Interviewer: The target is a Nitrosopumilus output domain-containing protein from a Thermoprotei archaeon, and the binder is a nanobody, numbered sequentially along its chain.

Target: MSEKRELVRNFLKEVLSEVFAPSFYVVLEYHTSKMLGEDFADCLMRDPRKAYEIMTKVLNSEYTVHILDSLVSRHLESLGIDIKDSIMKLKEGDNKLIILAAEKYFKLRRRK

Starting nanobody: EVQLVESGGGLVQAGGSLRLSCVASGITIEFSPIAWYRQPPGNERDWVATIIGSFILYADSVKGRFTVSRDNAKNTLYLQMNSLEPEDTATYYCWDRLNRIWGQGTLVTVSS

Folding the sequences together gives this model.
């Protein structure tokens, strides 16, 4: 459990920096800590719906969260990882795709 | 065809101000994930700011001095640059993250 949490944390730090903004993960951590007193990755692993709600609040709309999901999906595709909607699945309480994406992402990175 | 055209660059004294424009065609800039980047002479492109919907995030080096805004009627993104420093000398680009389109850039030179 804690190893998968760290994979997801580092995956989000790297990928959100690449596809959106270098400091965006810090913004997510700040708001999660302020609202819940815990890490964003911890929240995502424990309660994916809550993590989605935090992202929606930080980004001010579900439309913007959908755009971010599209950017993540396109980035993964460019790396040969065929996983789509990993962020939008959090809305349904499902963190399985984002965990799988993180696992595949770091498997490719270790070979490089 | 998606096209981004930057303008408004020029020579300015340290402490001065400039406003850059990024005019978009082939997309609706209101709903596009657009970023400002800059490339100092002889260096890599550095992230400056990202806007998605109503959410805006700035690099620490420009926070408080630079402001991003949008005029949806003119399909134009602006970068207001105040308190300019010689270190701000660079070619400034707007970048459409979803379509992977760069503008041609506009040169800003800040003299001491």
């Amino acid at each position: 459990m804690s190893e998968k949490r760290e994979l997801v944390r580092n995956f989000l730090k790297e990928v959100l920096s690449e596809v959106f903004a270098p400091s965006f993960y810090v913004v997510l951590e700040y708001h999660t800590s302020k609202m819940l007193g815990e890490d964003f990755a911890d929240c995502l692993m424990r309660d994916p719906r809550k993590a989605y709600e935090i992202m929606t609040k930080v980004l001010n709309s579900e439309y913007t969260v959908h755009i971010l999901d599209s950017l993540v999906s396109r980035h993964l595709e460019s790396l040969g990882i065929d996983i789509k909607d990993s962020i939008m699945k959090l809305k349904e309480g499902d963190n399985k795709l984002i965990i799988l994406a993180a696992e595949k992402y770091f498997k490719l990175r270790r070979r490089k | 065809e998606v096209q981004l055209v930057e303008s408004g660059g020029g020579l300015v004294q340290a402490g001065g101000s400039l406003r850059l424009s990024c005019v978009a065609s082939g997309i609706t800039i209101e709903f596009s994930p657009i970023a400002w980047y800059r490339q100092p002479p002889g260096n890599e492109r550095d992230w400056v700011a990202t806007i998605i919907g109503s959410f805006i995030l700035y690099a620490d080096s420009v926070k408080g001095r630079f402001t991003v805004s949008r005029d949806n009627a003119k399909n134009t993104l602006y970068l207001q640059m105040n308190s300019l420093e010689p270190e701000d000398t660079a070619t400034y680009y707007c970048w459409d993250r979803l379509n992977r389109i760069w503008g041609q850039g506009t040169l800003v030179t800040v003299s001491s």

How does it sit?

Designer: It covers a largely helical, hydrophobic patch. In the binder's CDR2, Thr50, Ile52 and Phe55 surround target Phe20, with Leu57 alongside. Framework Trp47 rests on target Ala21 and Pro22. CDR1 meets target Tyr63, Ile67 and Leu71, while CDR3 reaches Val19, Phe20 and Arg74. All structures and outcomes here are computed, and none is measured.

Interviewer: What does Phe31Thr do in CDR1?

Designer: The modelled interaction is essentially unchanged. Threonine touches target Tyr63 as phenylalanine does, so that contact seems not to need a ring. We keep the starting design.

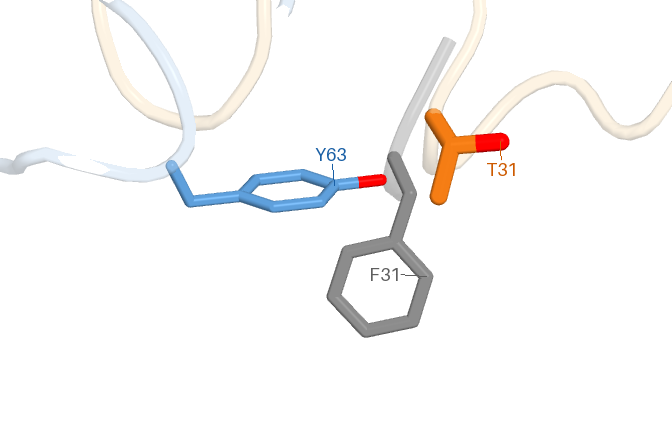
Phe31Thr beside target Tyr63, with the old side chain gray, the new one orange and target residues blue. In every panel, a dashed line is a polar contact in that particular model; the description keeps to bonds found in a majority of the models.

Interviewer: And Leu98Arg, in CDR3?

Designer: Predicted strength holds level. Arginine retains leucine's backbone hydrogen bond to target Arg74, bonds to Ser70 and lies against Leu71. It also brings positive charge near Arg74, which may offset the gains. Leu98 stays.

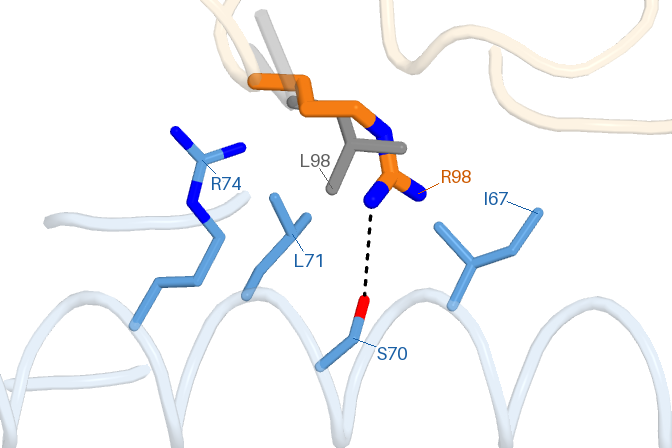
Leu98Arg with target Ile67, Ser70, Leu71 and Arg74.

Interviewer: What about Leu57Ile, in CDR2?

Designer: The modelled interaction gets stronger. Isoleucine keeps leucine's contacts with target Ala21, Ser23 and Phe24 but drops Val27, while binder Leu98 picks up target Leu71. Branching nearer the backbone may fit better, though the contacts don't settle it. This becomes the working design.

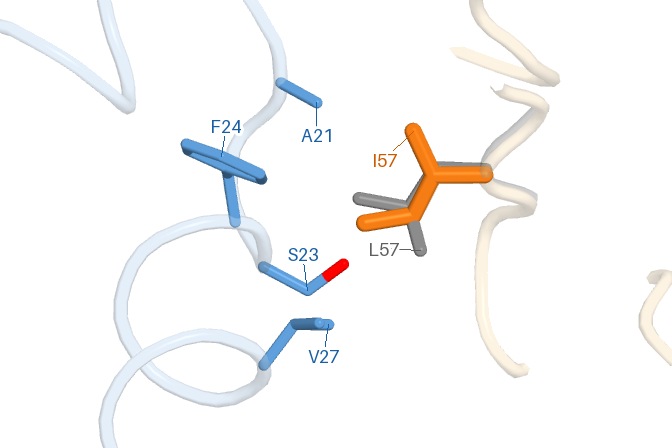
Leu57Ile with target Ala21, Ser23, Phe24 and Val27.

Interviewer: How does Phe55Gly fare in the same loop?

Designer: It makes the modelled interaction much weaker, with no reliable placement of the nanobody. The ring nestles among target Phe20, Phe24, Val58 and Leu59, and glycine presumably leaves that hydrophobic space empty. We keep Phe55.

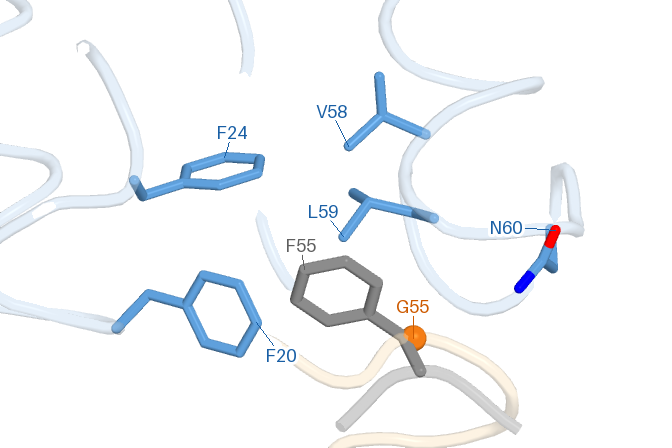
Phe55Gly with target Phe20, Phe24, Val58, Leu59 and Asn60.

Interviewer: Suppose we reverse a CDR3 charge with Arg97Glu?

Designer: Predicted binding weakens sharply, and the pose becomes uncertain. In the working design, arginine hydrogen-bonds to the backbone of target Glu18 and Val19 and touches Val19, Phe20 and Leu71. A negative charge probably sits poorly among backbone carbonyls and nonpolar side chains. We discard the variant.

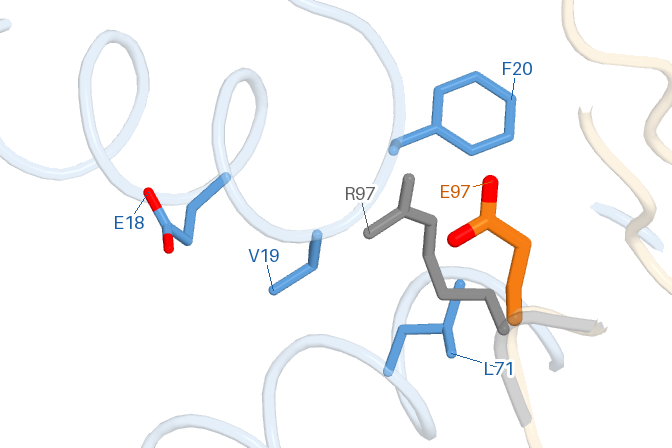
Arg97Glu, laid onto the earlier design's pose, with target Glu18, Val19, Phe20 and Leu71.

Interviewer: Back in CDR2, what happens with Ile57Phe?

Designer: The modelled interaction is far weaker, and no convincing complex emerges. Isoleucine fits against target Ala21, Ser23 and Phe24, where leucine also fits, so a rigid ring may be too bulky. Ile57 remains.

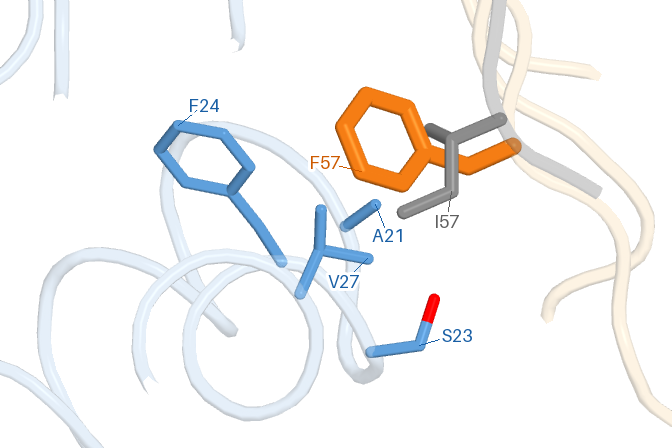
Ile57Phe with target Ala21, Ser23, Phe24 and Val27.

Interviewer: And Arg100Trp, in CDR3?

Designer: That weakens the modelled interaction. Arginine only grazes target Arg74, and tryptophan finds no consistent partner on the target, so the contacts don't explain the loss. We retain Arg100.

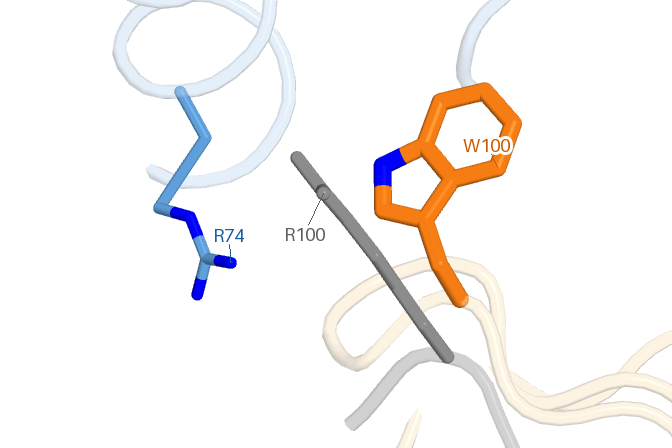
Arg100Trp with target Arg74.

Interviewer: What comes of Ile52Leu, in CDR2?

Designer: The modelled interaction gets much stronger. Both residues touch target Phe20, Thr64 and Ile67, and binder Arg97 actually loses its hydrogen bond to the backbone of target Val19. With the same partners at position 52, I infer that leucine's shape suits the space better. Leu52 joins Ile57 in the working design.

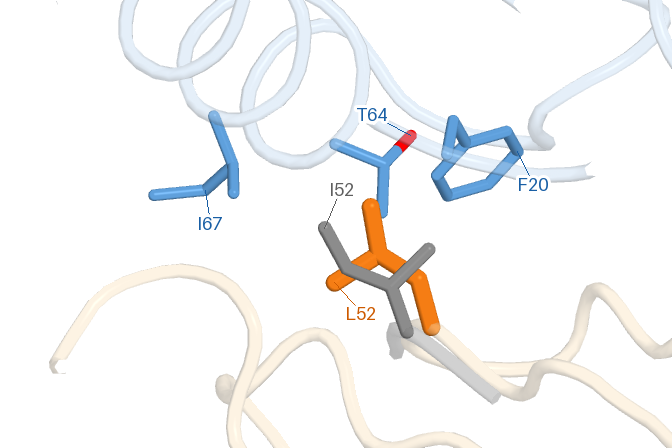
Ile52Leu with target Phe20, Thr64 and Ile67.

Interviewer: How about Phe31Leu, in CDR1?

Designer: There is no real shift in predicted strength. Leucine preserves the contact with target Tyr63 and adds a hydrogen bond to it through the backbone. As with threonine, the position appears tolerant, and Phe31 stays.

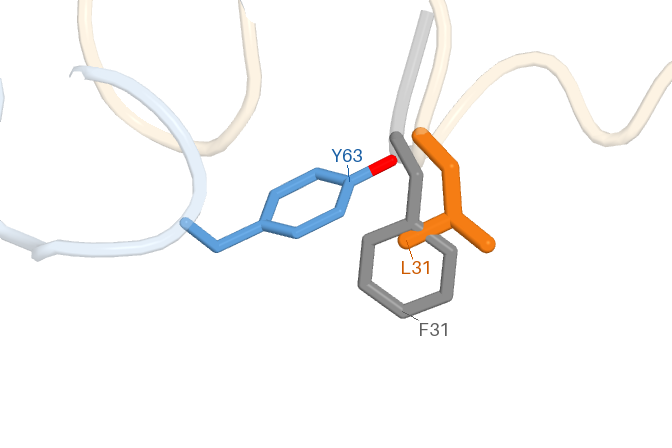
Phe31Leu with target Tyr63.

Interviewer: What does Leu98His do in CDR3?

Designer: The modelled interaction gets weaker. Histidine keeps the backbone hydrogen bond to target Arg74 and adds another bond to that residue, but gives up leucine's contact with Leu71. The polar gain apparently doesn't repay the lost packing, so we keep leucine.

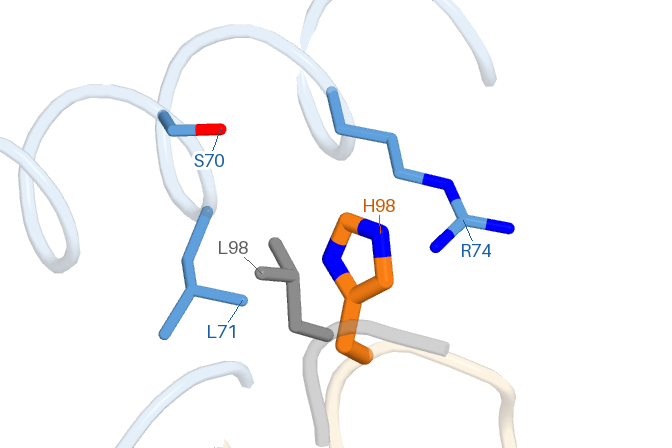
Leu98His with target Ser70, Leu71 and Arg74.

Interviewer: And Thr50Ile, in CDR2?

Designer: Predicted binding is much weaker, with no dependable pose. Threonine both touches target Phe20 and hydrogen-bonds to its backbone. Isoleucine is larger and has no hydroxyl, so it could crowd the site and leave that backbone group unpaired. Thr50 stays.

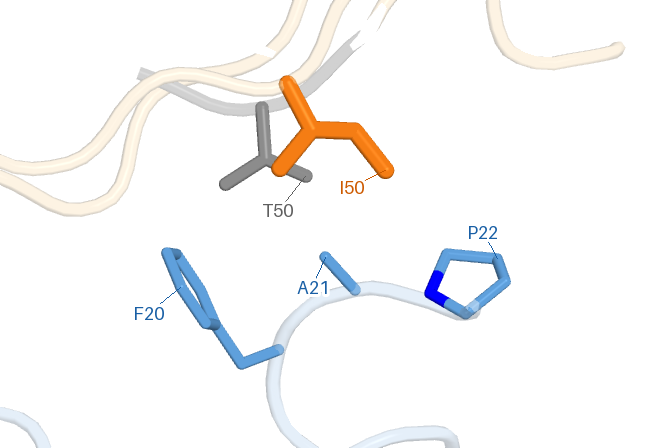
Thr50Ile with target Phe20, Ala21 and Pro22.

Interviewer: What about Leu52Asn, nearby?

Designer: The modelled interaction weakens greatly, and the nanobody's position is left in doubt. Asparagine is close to leucine in shape, but its amide would face the mostly nonpolar surface of target Phe20, Thr64 and Ile67. Burying it there is probably costly, and we keep Leu52.

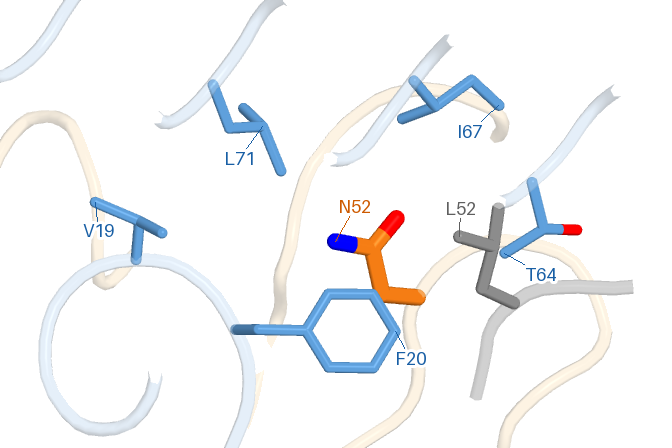
Leu52Asn with target Val19, Phe20, Thr64, Ile67 and Leu71.

Interviewer: And its neighbour, with Gly53Pro?

Designer: That variant's modelled interaction is far weaker. Glycine scarcely brushes target Thr64, whereas proline reaches Tyr63 and Ile67. However, binder Leu52 loses target Ile67, and binder Ser54 now bonds to target Asn60 through backbone instead. Proline's rigidity may distort the loop, so Gly53 remains.

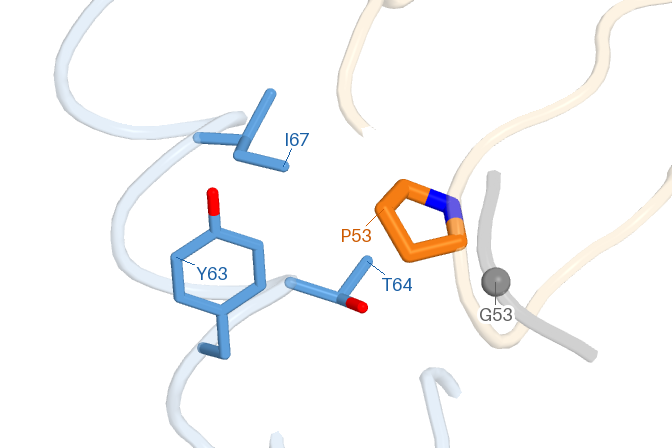
Gly53Pro with target Tyr63, Thr64 and Ile67.

Interviewer: In CDR3, how does Leu98Asp fare?

Designer: Predicted strength falls steeply. Aspartate still touches target Leu71 and replaces the backbone hydrogen bond to Arg74 with a salt bridge. Elsewhere, binder Pro33 loses target Ile67, and binder Ser54 and Arg97 lose hydrogen bonds to target Asn60 and Phe20. The charge pair may come at the cost of the wider fit. We keep Leu98.

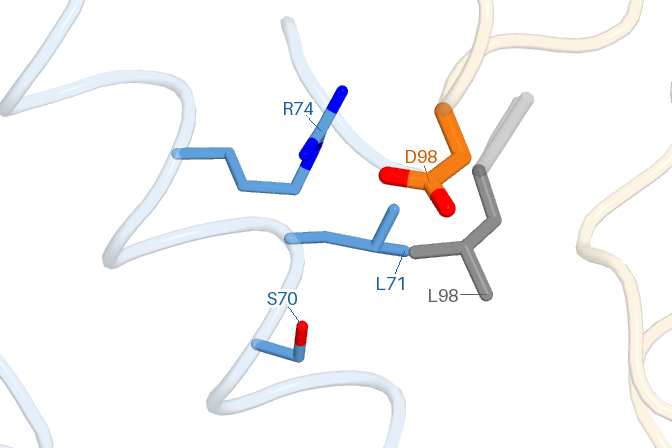
Leu98Asp with target Ser70, Leu71 and Arg74.

Interviewer: What happens next door with Arg97Leu?

Designer: The modelled interaction strengthens. By this stage, arginine bonds to the backbone of target Glu18 and Phe20 and touches Val19 and Phe20. Leucine gives up those bonds and settles against Phe20 and Leu71, while binder Leu98 gains target Ile67. Given the glutamate result, this spot seems to prefer a nonpolar group to either charge. Leu97 enters the working design.

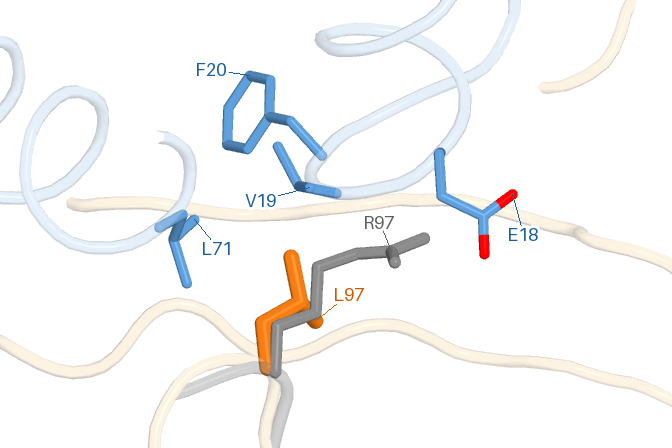
Arg97Leu with target Glu18, Val19, Phe20 and Leu71.

Interviewer: And Phe55Leu, in CDR2?

Designer: It leaves the modelled interaction much weaker. Leucine holds target Phe20 and Phe24 but no longer reaches Val58 or Leu59, and binder Phe31 loses target Tyr63. New contacts from binder Ile57 and Leu97 don't compensate. Like glycine, leucine seems too small here, so Phe55 stays.

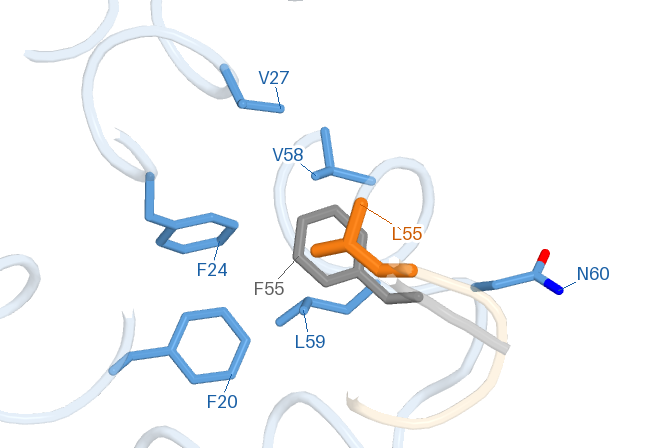
Phe55Leu with target Phe20, Phe24, Val27, Val58, Leu59 and Asn60.

Interviewer: What about Leu52Phe, in that loop?

Designer: The result is a far weaker modelled interaction. The ring keeps target Phe20, Thr64 and Ile67 and adds Tyr63, while binder Leu97 gains a backbone hydrogen bond to target Arg74. Those additions don't account for the drop, but the ring may overfill the space. We keep Leu52.

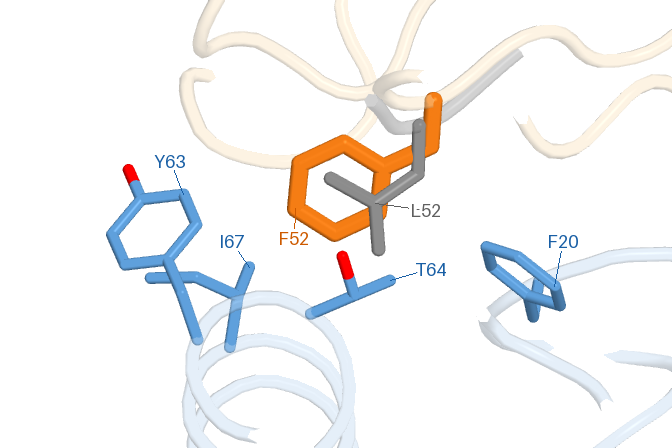
Leu52Phe with target Phe20, Tyr63, Thr64 and Ile67.

Interviewer: Which design comes out best overall?

Designer: The one carrying Leu57Ile, Ile52Leu and Arg97Leu. Its modelled interaction is much stronger than the starting design's, and its interface is predicted with confidence.

Final nanobody: EVQLVESGGGLVQAGGSLRLSCVASGITIEFSPIAWYRQPPGNERDWVATILGSFIIYADSVKGRFTVSRDNAKNTLYLQMNSLEPEDTATYYCWDLLNRIWGQGTLVTVSS

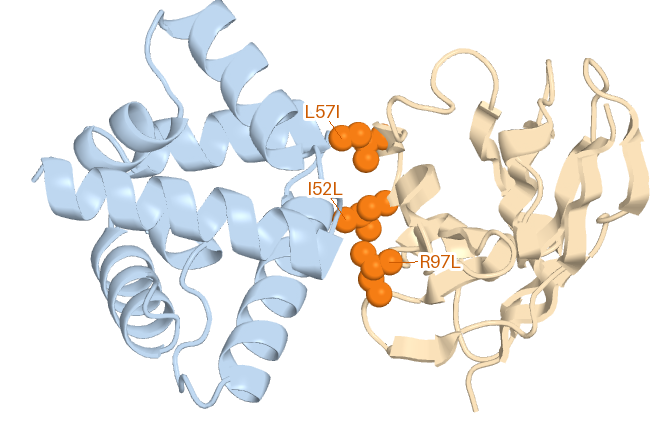
The whole final complex, with the target pale blue, the binder pale orange and side chains that differ from the start as orange spheres.

Interviewer: So what does this target want from a binder?

Designer: The predictions favor closely fitted hydrophobic side chains around target Phe20. On the binder, that means leucine at 52, phenylalanine at 55 reaching target Val58 and Leu59, isoleucine at 57, and leucines at 97 and 98 against target Leu71. They also favor keeping Thr50 for its hydrogen bond to the target backbone, and glycine at 53. Position 31 is forgiving, and 98 tolerates arginine.

They disfavor phenylalanine at 52 or 57, smaller residues at 55, isoleucine at 50, proline at 53 and tryptophan at 100. The same goes for asparagine at 52, histidine at 98 and acids at 97 or 98. On this patch, shape and nonpolar fit appear to count for more than an added hydrogen bond or salt bridge.